Client: The target is the small ribosomal subunit protein uS8 from Candidatus Tremblaya phenacola, possibly only one domain of it. The binder is a nanobody, and residues are numbered sequentially along each chain.
Target sequence: MNRDSVSILLTNIRNAQATKKVQVVVPFTEIICSILRTLKREGYINTFFVCSSSKRHLKIVIVLKYMDDKPVISCITQISKPGLRVYTKHTNIKPHLNGLGITILATSKGTITDKLAKKLNVGGEVICHIS
Starting binder sequence: QVQLVESGGGLVQAGGSLRLSCTASGRTSSILFTAWFRQAPGKEREFLATVDPIEDSIYYMDSVKGRFTISRDKGKNTVYLQMDSLKPEDTAVYYCTAIARGRGPEAYWGQGTQVTVSS

Here is the predicted structure of the unmutated complex.
Amino acid sequence: MNRDSVSILLTNIRNAQATKKVQVVVPFTEIICSILRTLKREGYINTFFVCSSSKRHLKIVIVLKYMDDKPVISCITQISKPGLRVYTKHTNIKPHLNGLGITILATSKGTITDKLAKKLNVGGEVICHIS
Amino acid sequence: QVQLVESGGGLVQAGGSLRLSCTASGRTSSILFTAWFRQAPGKEREFLATVDPIEDSIYYMDSVKGRFTISRDKGKNTVYLQMDSLKPEDTAVYYCTAIARGRGPEAYWGQGTQVTVSS
């Protein structure tokens, strides 16, 4: 049984940052791409790109971002997990760390930040907190 | 199925310019990403740049940043690679690639176009 792709993403980022790697690789999924687009837009990573080692074995290469030799991503916490999904209504969205971090939500309007979800009056699945 | 055709390669003197194109056909609505790679003789394939059509954004590797520019014609399903200030080290076969949805996500490659930069 394959592990949750979000869990794989977070583990691989933490491990790569602990050894100060420039890049980290995860298996390709569309949900991970949507999360990474939001991280790039919010300035937590430099970029990501998709490549393959074979026709069907696709991978995502994430170009990590550091400032003053410290990772820009200081903490990532998975919230919604297989077997225990977590949802919130737009009225219950609170800024993560009073706006010093972000919450990524999967919504009907896409995989977006807590700030944008509140602006669009949409709720959804609470994927993770990032600071 | 997606088919990719590169064109625009050729011989150019150092300091010159070329514009490559990559035209996609078939189920082009299934394309999730496109990218450019090159392979010099005796070397492994080198990733150069990627296009995220959802973000309408482009990422360049440092080796080509500032010299290569990608543009798109969505109506023609074509991605262009404008290569300026070419150096002999840029001599390679240039490949366009796409990641596309099918029975599962798959990678597609064009046949490549030769670029030769002479001094």
All structures and binding effects discussed here are computed predictions, not measurements. The first variant carries three substitutions: L32R in CDR1, and I99R and A107S in CDR3. Does this combination reduce the binder's affinity for the target?

Consultant: Yes, it is predicted to reduce it greatly, and the model no longer finds a binding arrangement it trusts. In the starting design, the binder's I99 rests against V50 and L58 of the target, L32 makes only slight contact, and A107 pairs backbone to backbone with the target's K55. A likely problem is I99R, which puts a charge where a greasy side chain met greasy neighbors, but the three changes came together, so none can be singled out. The starting design remains the best design so far.

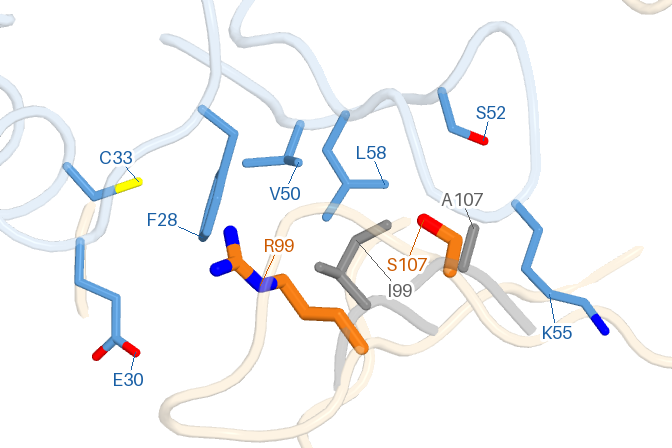
Binder substitutions A107S and I99R laid onto the earlier design's pose, with the old side chains in gray, the new ones in orange and target residues F28, E30, C33, V50, S52, K55 and L58 in blue. These views use one predicted model apiece and draw its polar contacts as dashes; the text counts only contacts that most of the models share.

Client: Now a single substitution in CDR2, D52T. If the D52T variant were made, would it lose grip on the target?

Consultant: Yes, its grip is predicted to loosen severely, with no dependable pose left. The binder's D52 lies along R37, on a helix of the target, and forms a salt bridge with it. Threonine is polar but uncharged, so the probable cause is the loss of that charge pairing. The starting design still stands.

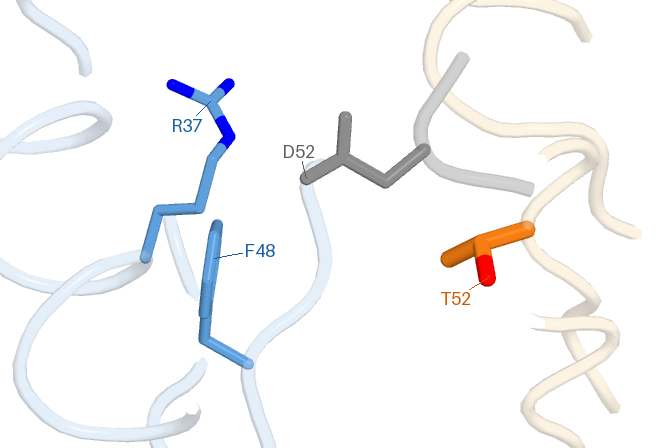
Binder substitution D52T, with target residues R37 and F48.

Client: Back to CDR3, with A107T alone. How would A107T change the interaction with the target?

Consultant: It would weaken it greatly, according to the model, which can't place the variant with confidence. A107 sits opposite the target's K55, and the two are joined through their backbones. Threonine also has a backbone to offer, so the contacts don't explain why the prediction falls so far. A107 stays for now.

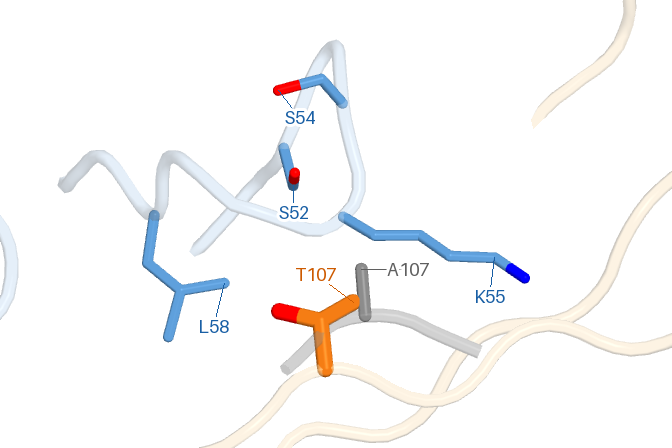
Binder substitution A107T, with target residues S52, S54, K55 and L58.

Client: The next variant combines E55D in CDR2 with P105V and A107N in CDR3. Relative to the best design so far, is it a tighter or a looser binder of the target?

Consultant: Tighter, by prediction, so all three substitutions are carried forward. E55 lies against the target's R37 and forms a salt bridge with R41; D55 forms one with K40 instead. V105 keeps the contact P105 had with F28. N107 retains the backbone pairing with K55, and its side chain adds hydrogen bonds to the backbone of S52 and S54. Those added bonds probably help, although the three changes aren't separated here. One contact is lost elsewhere: the binder's E106 gives up its salt bridge with the target's R56.

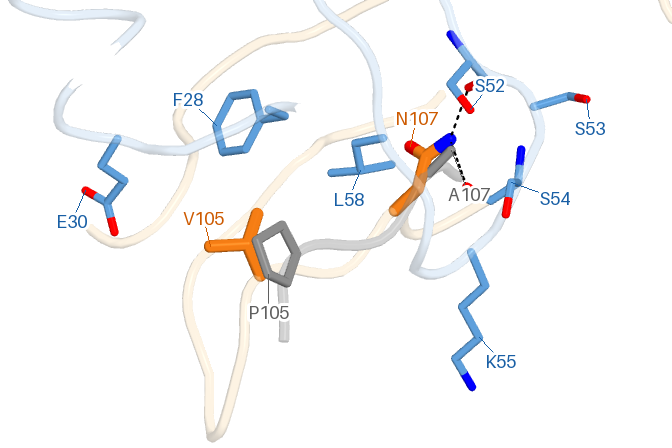
Binder substitutions A107N and P105V, with target residues F28, E30, S52, S53, S54, K55 and L58.

Client: Starting from that design, take G104D, also in CDR3. Is binding to the target preserved in the G104D variant?

Consultant: Yes, it is predicted to be essentially preserved. Neither G104 nor D104 holds any lasting contact with the target, which probably explains why adding a negative charge matters so little. With no gain to bank, G104 is kept.

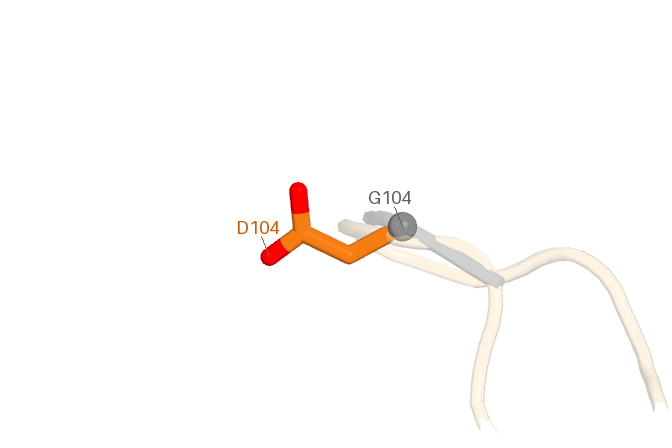
Binder substitution G104D, with no target residue close enough to be drawn.

Client: In CDR1, consider F33L. Does F33L reduce the binder's affinity for the target?

Consultant: Yes, the predicted reduction is large, and the modelled complex loses its reliable pose. F33 touches four target residues: F28, C33, F48 and V50. Leucine is also hydrophobic, but it is smaller and has no aromatic ring, so it probably fills this greasy patch less well. F33 stays.

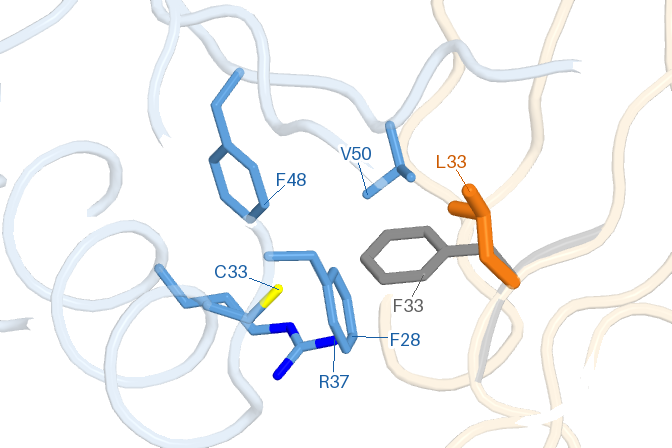
Binder substitution F33L laid onto the earlier design's pose, with target residues F28, C33, R37, F48 and V50.

Client: The same position again, this time F33H, together with T50P and Y59G in CDR2. If this variant were made, would it lose grip on the target?

Consultant: Yes, its grip is expected to loosen drastically, without a credible pose. Before the change, F33 covers that same patch, Y59 lies against the target's T47 and F49, and T50 only grazes F49 and V50. Histidine is more polar than phenylalanine, and glycine has no side chain to replace the tyrosine ring, so lost hydrophobic contact is a reasonable suspicion. How the blame divides among the three is unknown, and the best design so far is unchanged.

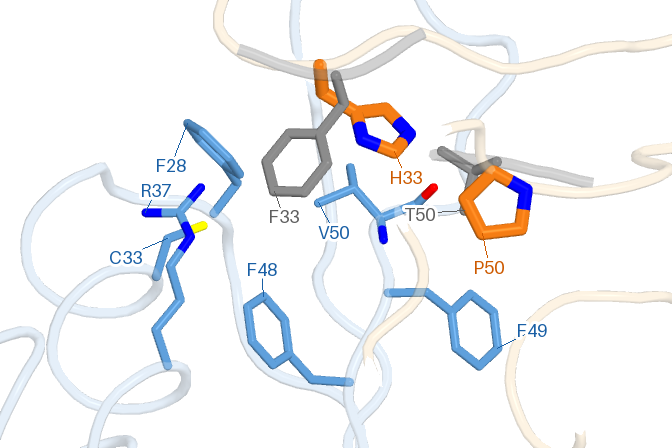
Binder substitutions F33H and T50P laid onto the earlier design's pose, with target residues F28, C33, R37, F48, F49 and V50.

Client: Next come S57K and Y59H in CDR2 with R101K in CDR3. How would this combination change the interaction with the target?

Consultant: It would weaken it greatly, the model predicts, again leaving no trustworthy arrangement. S57 hydrogen-bonds to the target's K40, Y59 touches T47 and F49, and R101 forms a salt bridge with E30. S57K sets a positive charge near the positive K40, so repulsion may contribute. R101K at least keeps its charge, but the trio can't be untangled. None of it is adopted.

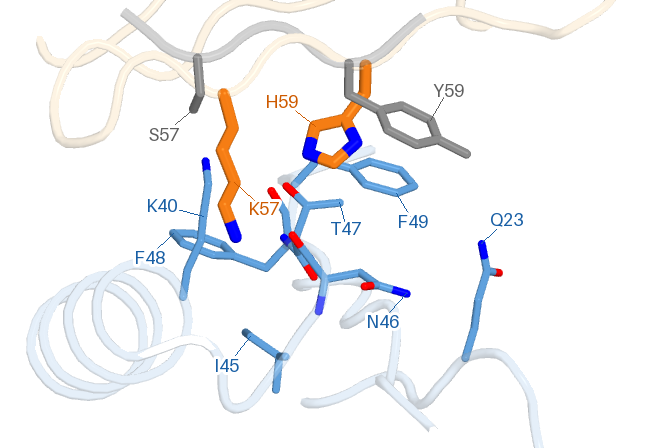
Binder substitutions Y59H and S57K laid onto the earlier design's pose, with target residues Q23, K40, I45, N46, T47, F48 and F49.

Client: Take N107S by itself, then. Relative to the best design so far, is the N107S variant a tighter or a looser binder of the target?

Consultant: Looser, by a plain predicted margin. N107 bonds to the backbone of S52 and S54 and pairs with K55; S107 only brushes that stretch of the target. Serine is polar too, but its shorter side chain probably can't keep those bonds. Y59 gains a hydrogen bond to the target's Q23, which evidently doesn't compensate in the model. N107 is retained.

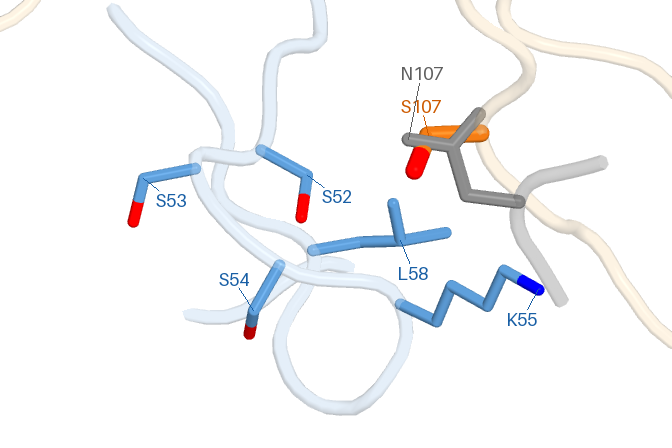
Binder substitution N107S, with target residues S52, S53, S54, K55 and L58.

Client: Now S57T in CDR2 is joined by E106L and N107F in CDR3. Is binding to the target preserved in this variant?

Consultant: No, it is predicted to be much reduced, and the binder shifts on the target. T57 keeps the hydrogen bond to K40. L106 loses E106's contact with R56, and F107 touches L58 but gives up the bonds to S52, S54 and K55. Trading polar side chains for greasy ones in this polar stretch is the likely weakness, though the changes were made together. The best design so far holds.

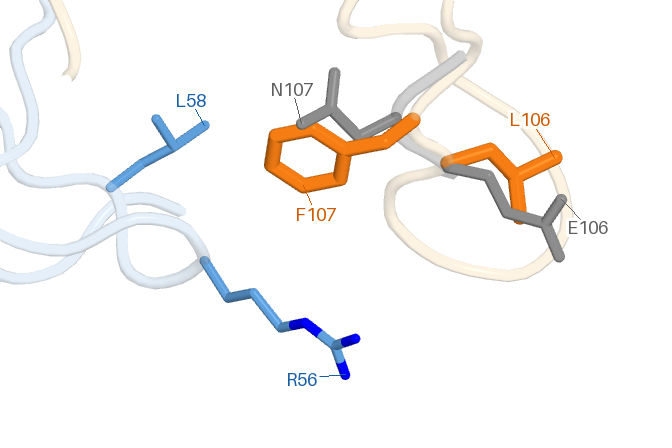
Binder substitutions N107F and E106L, with the old binder laid onto the new pose and target residues R56 and L58.

Client: Another triple: D52Q and S57W in CDR2, plus N107L in CDR3. Does it reduce the binder's affinity for the target?

Consultant: Yes, a large reduction is predicted, and the pose can't be relied on. At stake are D52's salt bridge with R37, S57's hydrogen bond to K40 and N107's bonds to the 52 to 55 stretch of the target. Glutamine is polar but carries no charge, and leucine can't hydrogen-bond through its side chain, so lost polar pairing is a plausible cause. No single substitution can be held responsible, and none is kept.

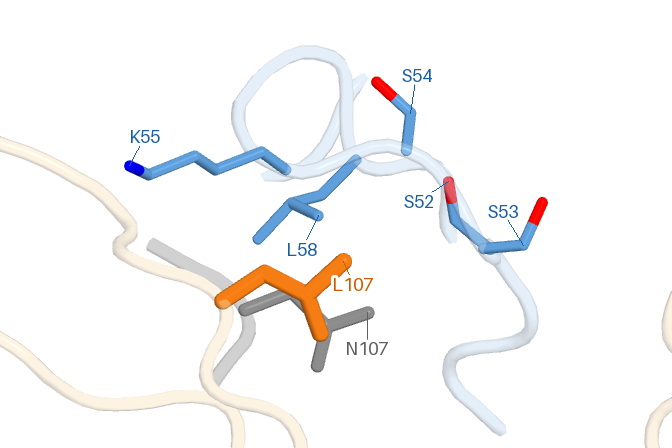
Binder substitution N107L laid onto the earlier design's pose, with target residues S52, S53, S54, K55 and L58.

Client: Position 52 alone, as D52G. If the D52G variant were made, would it lose grip on the target?

Consultant: Yes, its grip is predicted to loosen severely, and confidence in the pose goes with it. Glycine has no side chain, so nothing remains to pair with the target's R37. The missing negative charge is again the likely reason. D52 stays.

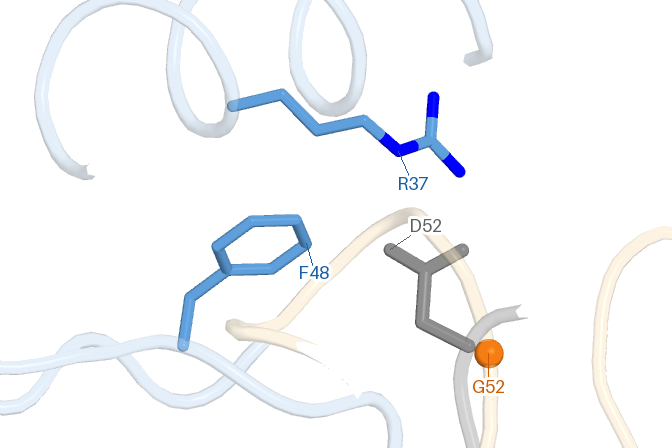
Binder substitution D52G laid onto the earlier design's pose, with target residues R37 and F48.

Client: In CDR3, try V105E. How would V105E change the interaction with the target?

Consultant: It would weaken it greatly by prediction, with no convincing pose. V105 rests against the target's F28, a greasy aromatic residue. Glutamate brings a negative charge to that spot, which is probably a poor match. V105 remains.

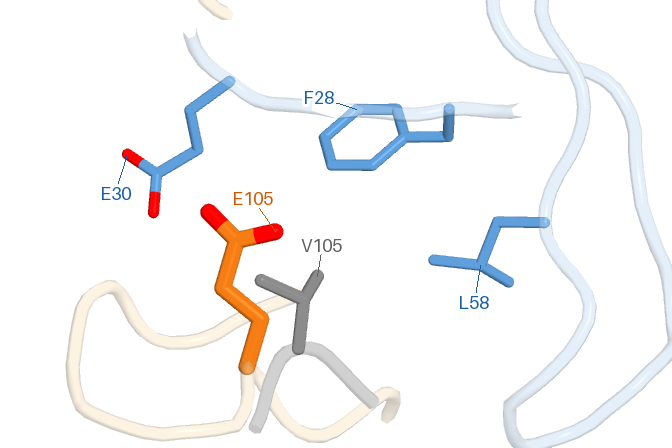
Binder substitution V105E laid onto the earlier design's pose, with target residues F28, E30 and L58.

Client: Then P53F, in CDR2. Relative to the best design so far, is the P53F variant a tighter or a looser binder of the target?

Consultant: Tighter, and by a large predicted margin, so P53F is carried forward. Neither P53 nor F53 has a lasting contact with the target. Elsewhere, the binder's D55 now also lies against R37, and E106 regains its salt bridge with R56. Any benefit is therefore presumably indirect, and the contacts don't show how F53 brings it about.

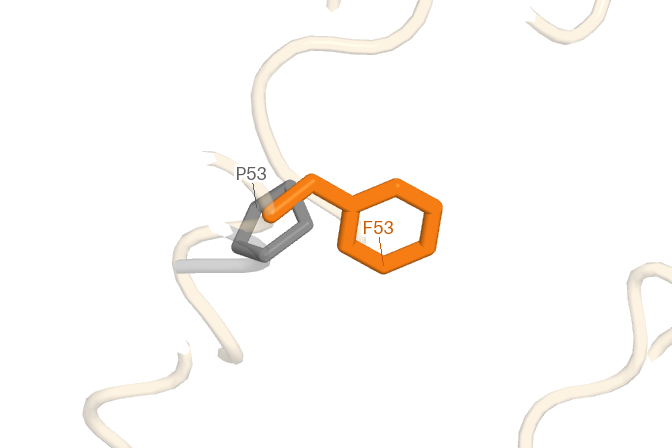
Binder substitution P53F, with no target residue close enough to be drawn.

Client: One more CDR3 triple, on top of that: I99L, R101H and E106W. Is binding to the target preserved in this variant?

Consultant: No, it is predicted to be plainly reduced, and the pose shifts. L99 keeps L58 but swaps V50 for F28. H101 still hydrogen-bonds to E30, without R101's salt bridge. W106 reaches S52, K55 and L58 but gives up E106's salt bridge with R56. Losing two charge pairs probably costs more than the new contacts return, though the substitutions aren't tested apart. The P53F variant stays ahead.

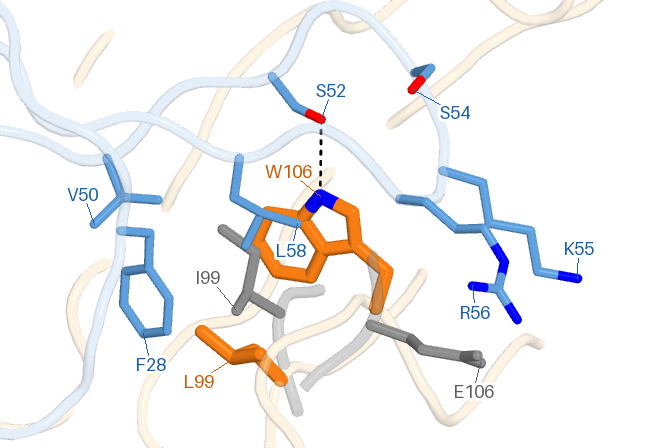
Binder substitutions E106W and I99L, with target residues F28, V50, S52, S54, K55, R56 and L58.

Client: Which design is the overall best, then?

Consultant: The P53F variant, which differs from the start by P53F, E55D, P105V and A107N. It is predicted to bind far more tightly than the starting design.
Final binder sequence: QVQLVESGGGLVQAGGSLRLSCTASGRTSSILFTAWFRQAPGKEREFLATVDFIDDSIYYMDSVKGRFTISRDKGKNTVYLQMDSLKPEDTAVYYCTAIARGRGVENYWGQGTQVTVSS

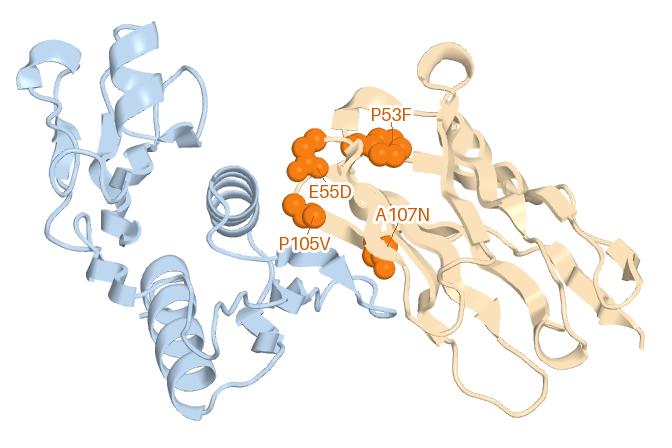
The whole final complex, with the target in pale blue, the binder in pale orange and the side chains that differ from the start as orange spheres.

Client: What does this target want from a binder?

Consultant: The predictions favor a greasy center ringed by matched charges. At 33, they favor phenylalanine against F28, C33, F48 and V50 of the target; leucine alone fares far worse. At 52, they favor aspartate facing R37, since both threonine and glycine alone lose the pose. At 105, a small hydrophobic residue suits F28, and glutamate should be avoided; whether valine beats proline is untested on its own.

At 107, asparagine is favored for its bonds to the 52 to 55 stretch. Serine in its place is predicted to be weaker, and threonine did badly in the starting design. Phenylalanine at 53 helps markedly for reasons the contacts leave open, while 104 seems tolerant, at least of aspartate.

Other lessons are more tentative, because those positions changed only in groups. They suggest keeping I99 against V50 and L58, Y59 against T47 and F49, R101 paired with E30, E106 with R56, D55 with K40, and a small hydroxyl side chain at 57 near K40. Above all, the predictions advise against placing charge on the greasy patch or removing it where the target offers an opposite one.